Researcher: How can a nanobody grip a helical surface that mixes charged side chains with hydrophobic ones? The target is a branch 1 histidine phosphatase superfamily protein from Acidithrix.

Target sequence: MTASNLYLIRHAKAGERLHDSKDDQDRSLSAKGKLQAEMIAQHLGNRPINFLWASPYARAIETLTPLSTVSQKKIMIDRRIGEDASIKELDTFIEEVIHLEGEHAICSHGNIIPLILRLLERYSPDSIRCAKGSIYRVDLSKLEVEYLEFKVV

Starting nanobody: QVQLVESGGGLVQAGGSLRLSCAASESLSSLWYVGWFRQAPGPEREFVATISLLVNYTYYRNSVKGRFTISRDNAKNTVYLQMNNMKPEDTAVYYCAAISLDSTSPDNGYDYWGQGTQVTVSS

Backbone model:
Amino acid sequence: MTASNLYLIRHAKAGERLHDSKDDQDRSLSAKGKLQAEMIAQHLGNRPINFLWASPYARAIETLTPLSTVSQKKIMIDRRIGEDASIKELDTFIEEVIHLEGEHAICSHGNIIPLILRLLERYSPDSIRCAKGSIYRVDLSKLEVEYLEFKVV
Amino acid sequence: QVQLVESGGGLVQAGGSLRLSCAASESLSSLWYVGWFRQAPGPEREFVATISLLVNYTYYRNSVKGRFTISRDNAKNTVYLQMNNMKPEDTAVYYCAAISLDSTSPDNGYDYWGQGTQVTVSS
């Protein structure tokens, strides 16, 4: 039995970066970022998502907080989708996820989402978009990918 | 640290109504989500309703849609659960829970919990 859909989410907009790398990991979503997270939950909240995965960065966890709240699914924090993850770590994460039955929401970073698409053989130079708060829906059964981003005023 | 205090629980006949209150020790403007959970005899606490205090979106467990309404009163720092057309299966201890806007917890659940209030629906 295998995963059916992956929703690859780039974390929403974070606040301004002011300090060193430890403060960066704890950097929260901006007000706009929280609205982006609400839009993600509005879009995905009625879908049968079985697993929520987040990078260990506050902004990634917070991006999934509305979806976790409304779907009543716990956020699984995984270092292998963090901003610093190696390609080998990312590959082992993807291999595990695609063999867990159901639908998965995966919140990670602008440098990681394109790598996931490459590992899944769905990367296209003509379709490189990865706006903060965006969603790639990857249909594993049809080898299809769909991109969605939300406008927030 | 936010403290949450539930009130308004008690005994009600089937078909009746009851309103629960969740008073927060801080302004509601410091909170992102406030929700209600309940625990009947049995292994699991179940979600009832939640409201996003940022956008005022409300979400309900399917079995309570149309009967329960969650709302807020910023002036009183209070979130309410209005429970109408109550049924024996609504009998439980009801808990208020909140997620702070400033939470940096790595936990993926609600940060703060009240002590609970008993609701009993007699047939």

Modeller: It has to cover the hydrophobic groups while giving buried charges polar partners. Every structure and binding outcome here is computed, not measured. Numbering is sequential along each chain, not an antibody scheme.

Researcher: The first round pairs S52G and Y59A in the binder's CDR2. What changes?

Modeller: Ser52 hydrogen-bonds to target Glu38, while Tyr59 bonds to target Gln42 and rests against Val70. The result is a large predicted loss, with no reliable pose. Removing both hydroxyls probably unmoors the loop, though neither edit is isolated.

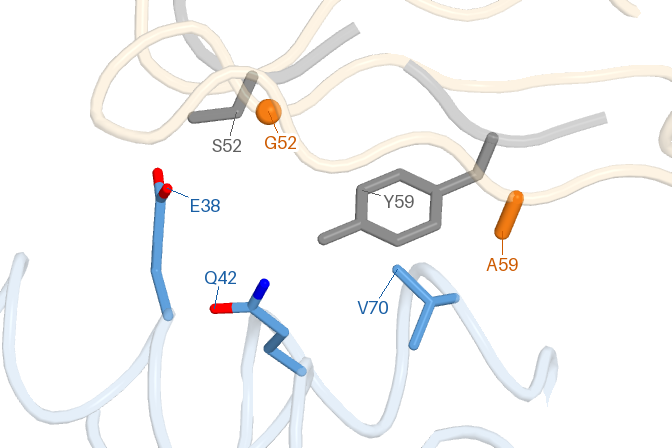
S52G and Y59A near target Glu38, Gln42 and Val70, with old side chains gray, new ones orange and target residues blue. Dashes in these pictures mark polar contacts in a single prediction; a bond that most other predictions lack is treated as absent in the text.

Researcher: And Y110G in CDR3?

Modeller: Tyr110 only grazes target Thr69, yet computed binding falls sharply and no dependable pose emerges. That light contact hardly explains it; the ring may support the loop.

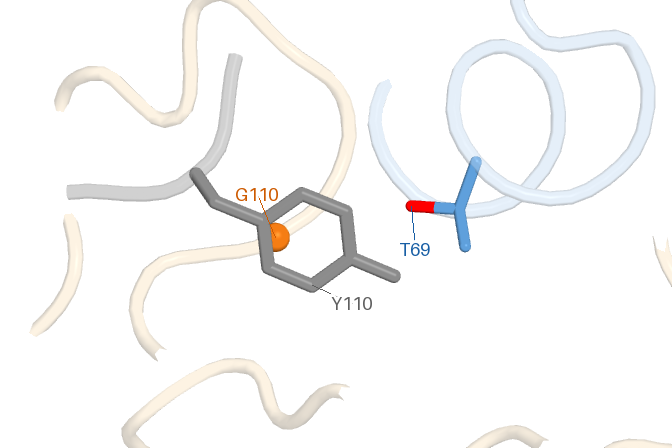
Y110G beside target Thr69.

Researcher: What about I99A, also in CDR3?

Modeller: Ile99 brushes target Thr65 and Thr69. The variant ranks far lower and cannot be placed with confidence. Perhaps isoleucine's bulk braces CDR3, which its target contacts would not reveal.

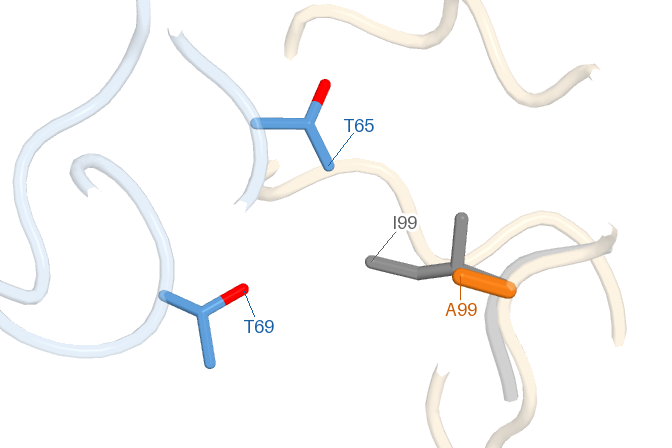
I99A near target Thr65 and Thr69.

Researcher: How does N108G fare in that loop?

Modeller: Asn108 lies against target Lys74 and Ile75, hydrogen-bonding to the latter's backbone. The edit brings a large predicted gain and becomes the running best. Gly108 merely skims target Ile61, Thr65 and Ile75, so the benefit may come from backbone freedom or relieved crowding.

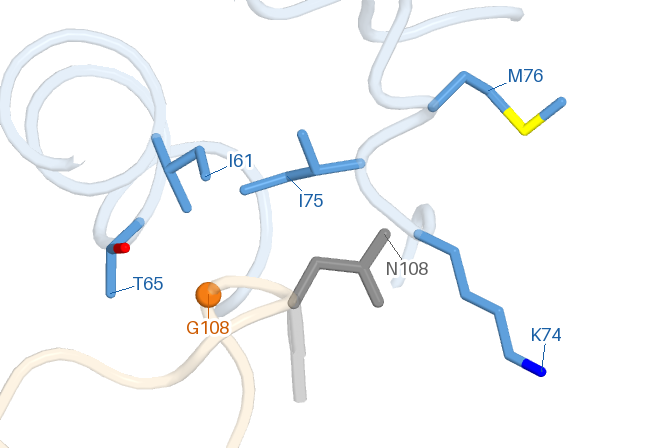
N108G among target Ile61, Thr65, Lys74 and Ile75.

Researcher: What if V55A and S105T are added?

Modeller: Val55 in CDR2 leans on target Glu38, and Ser105 in CDR3 grazes target Ile61. Computed binding goes down steeply. Thr105 still grazes Ile61, Ala55 scarcely reaches target Leu35 and Glu38, and binder Tyr33 loses packing against Glu38 and Thr69. Alanine may give up contact with nothing in return, but either edit could be responsible.

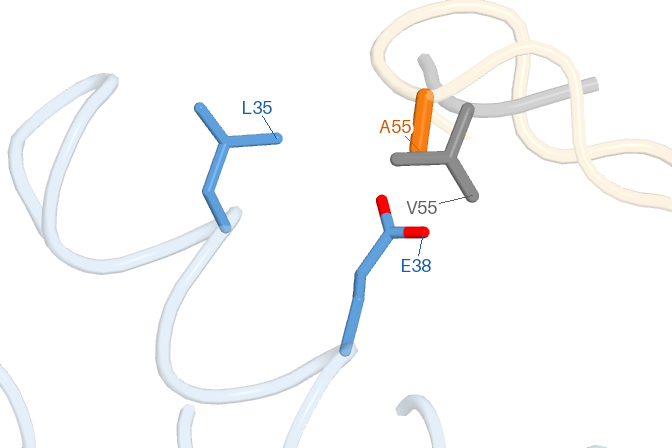
V55A near target Leu35 and Glu38.

Researcher: And Y33M in CDR1 with D107L in CDR3?

Modeller: Tyr33 hydrogen-bonds to target Glu38 and presses against it, Pro66 and Thr69. Asp107 lightly meets target Ile61, Ile75 and Ile77. This pair ranks much lower, without a trustworthy pose, so the cause is unclear.

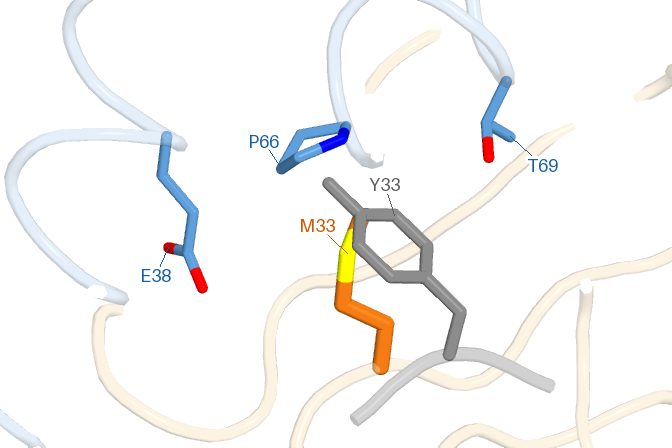
Y33M near target Glu38, Pro66 and Thr69.

Researcher: What does V55S do?

Modeller: Valine offers target Glu38 only nonpolar contact. Computed binding goes up, making this the running best. Ser55 hydrogen-bonds to Glu38, while binder Tyr33 stops doing so. A hydroxyl, which valine and alanine both lack, plausibly suits the carboxylate.

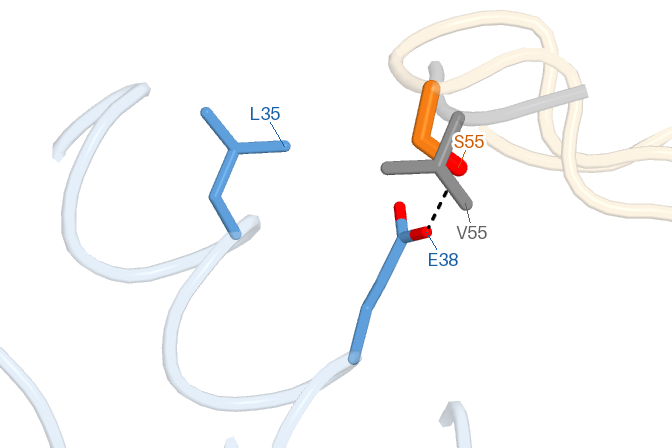
V55S near target Leu35 and Glu38.

Researcher: Next, W32Y in CDR1?

Modeller: Trp32 nestles against target Lys34, Ala37, Glu62, Thr65 and Pro66, and hydrogen-bonds to Glu38. The predicted loss is large. Tyr32 retains only the Glu38 bond, and the pose shifts: despite some new contacts elsewhere, binder Leu54 and Leu101 leave Lys34. The smaller ring probably cannot fill the indole's place.

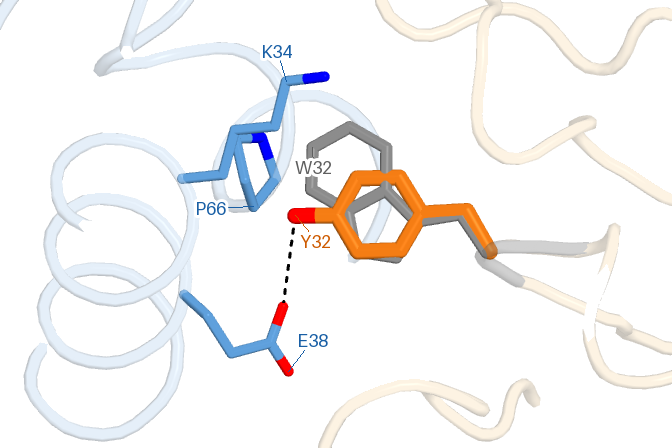
W32Y near target Lys34, Glu38 and Pro66, with the old binder overlaid on the new pose.

Researcher: How about Y33M together with S103D in CDR3?

Modeller: Tyr33 now sits against target Pro66 and Thr69, and Ser103 brushes target Glu62. The pair ranks higher and becomes the running best. Met33 keeps Pro66, and Asp103 still brushes Glu62. Binder framework residue Phe47 replaces Thr50 against target Thr69, reaches Val70 and makes a backbone hydrogen bond to Gln72. That resettling may explain the gain, though neither edit can be credited alone. The earlier Y33M loss may therefore reflect D107L or the absence of Ser55.

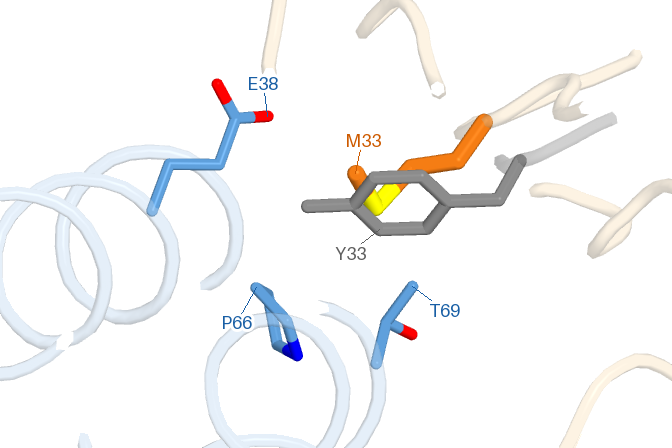
Y33M beside target Glu38, Pro66 and Thr69.

Researcher: What happens with Y110D?

Modeller: Tyr110 by now rests firmly on target Thr69. Computed binding drops heavily, and the pose becomes uncertain. As with glycine, the ring's bulk is probably missed.

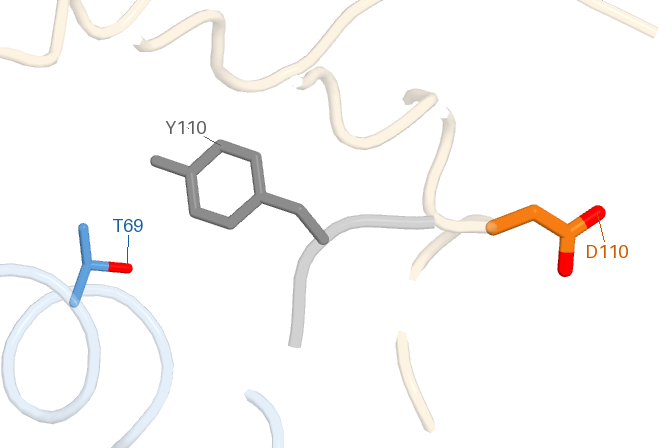
Y110D near target Thr69, with the variant overlaid on the earlier design's pose.

Researcher: And D107N with G108L?

Modeller: Asp107 skims target Ile61, Ile75 and Ile77, and Gly108's backbone now hydrogen-bonds to target Thr65. Together the edits give a predicted loss. Asn107 has no lasting contact. Leu108 lodges against Ile61 and Ile77, but the backbone bond disappears, as does binder Trp32's packing on Thr65. A side chain here may obstruct close approach, although D107N could contribute.

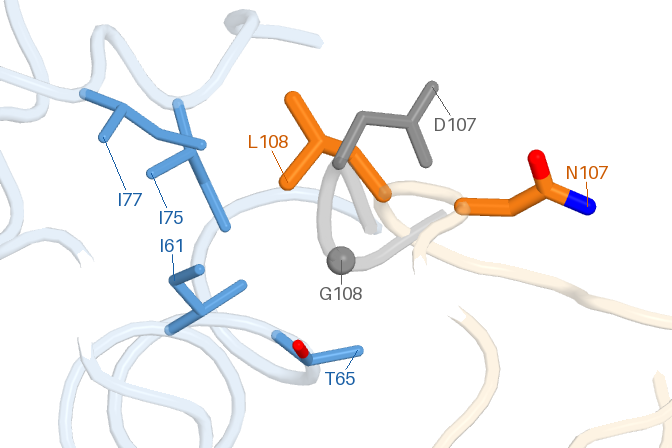
D107N and G108L near target Ile61, Thr65, Ile75 and Ile77.

Researcher: Does D102S in CDR3 matter?

Modeller: Asp102 has no consistent target contact. Computed binding is essentially unchanged, and the running best stands. Serine finds no partner either, which probably explains the indifference.

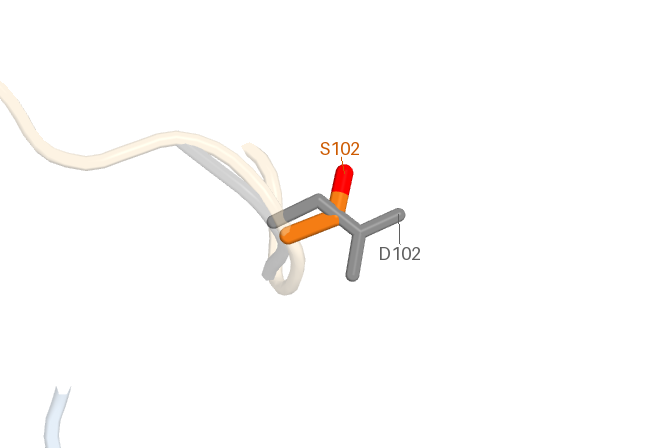
D102S, with no target residue close enough to draw.

Researcher: What about Y57I in CDR2?

Modeller: Tyr57 lies against target Gln42. The variant ranks lower. Ile57 keeps that contact and binder Thr50 regains target Thr69, but binder Tyr59 loses its bond to Gln42. The flat ring may help align its neighbour.

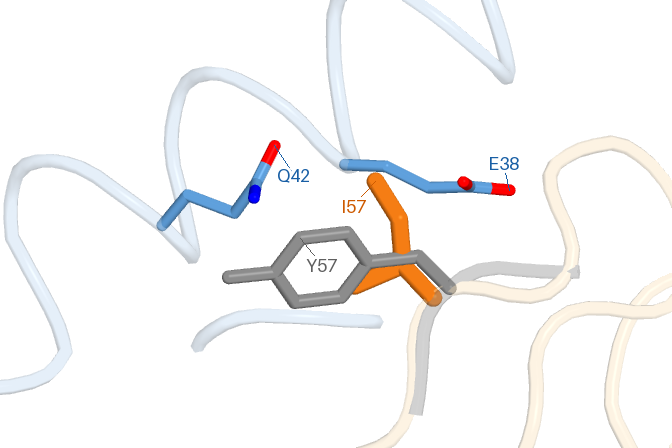
Y57I near target Glu38 and Gln42.

Researcher: And L54F in the same loop?

Modeller: Leu54 tucks against target Lys34 and Leu35. Computed binding goes down. Phe54 keeps Leu35 but trades Lys34 for target Ala31; again Thr50 regains Thr69 and Tyr59's bond to Gln42 goes. The larger ring may displace CDR2.

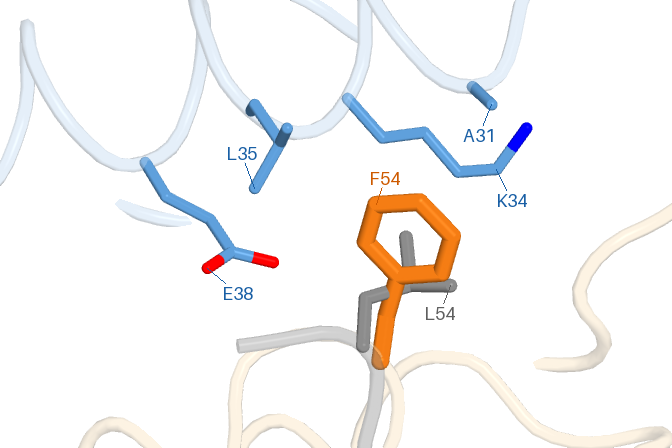
L54F among target Ala31, Lys34, Leu35 and Glu38.

Researcher: How does T104I in CDR3 do?

Modeller: Thr104 nestles against target Glu62 and hydrogen-bonds to it. A predicted loss follows. Ile104 meets target Asp26 instead, probably because it has no hydroxyl to offer Glu62.

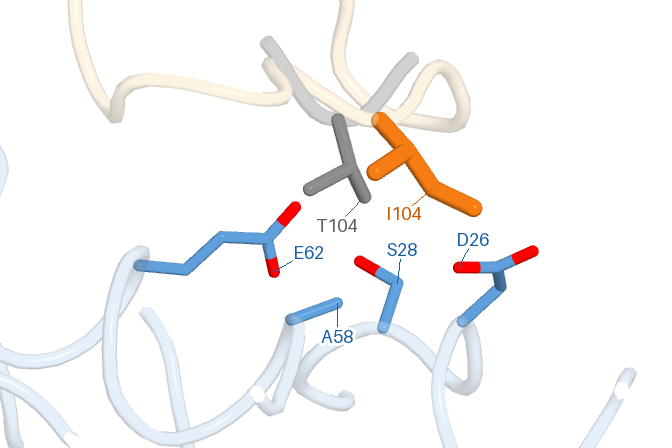
T104I near target Asp26 and Glu62.

Researcher: Which design comes out best overall?

Modeller: The one carrying N108G, V55S, Y33M and S103D. It ranks far higher than the start, with a confidently predicted interface.

Final nanobody: QVQLVESGGGLVQAGGSLRLSCAASESLSSLWMVGWFRQAPGPEREFVATISLLSNYTYYRNSVKGRFTISRDNAKNTVYLQMNNMKPEDTAVYYCAAISLDDTSPDGGYDYWGQGTQVTVSS

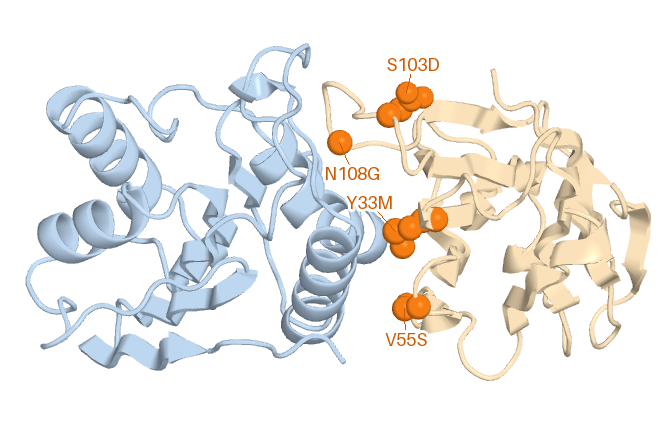
The whole final complex, with the target pale blue, the binder pale orange and side chains that differ from the start as orange spheres.

Researcher: So what does this target want from a binder?

Modeller: The predictions favor hydrogen-bond donors at its glutamates: binder Trp32, Ser52 and Ser55 around Glu38, and Thr104 at Glu62. They favor well-fitted packing too, with Trp32's broad ring between the helices, Leu54 against target Lys34 and Leu35, and binder Tyr57 and Tyr59 at target Gln42. Binder Met33 and Phe47 cover the target's Pro66 to Gln72 stretch, and binder Leu101 meets Lys34.

In CDR3, they favor bulk at Ile99 and Tyr110, and glycine at 108, whose backbone bonds to target Thr65. They argue against shrinking the aromatics, enlarging Leu54, removing hydroxyls that face glutamates, or assuming that a lightly touching residue is dispensable.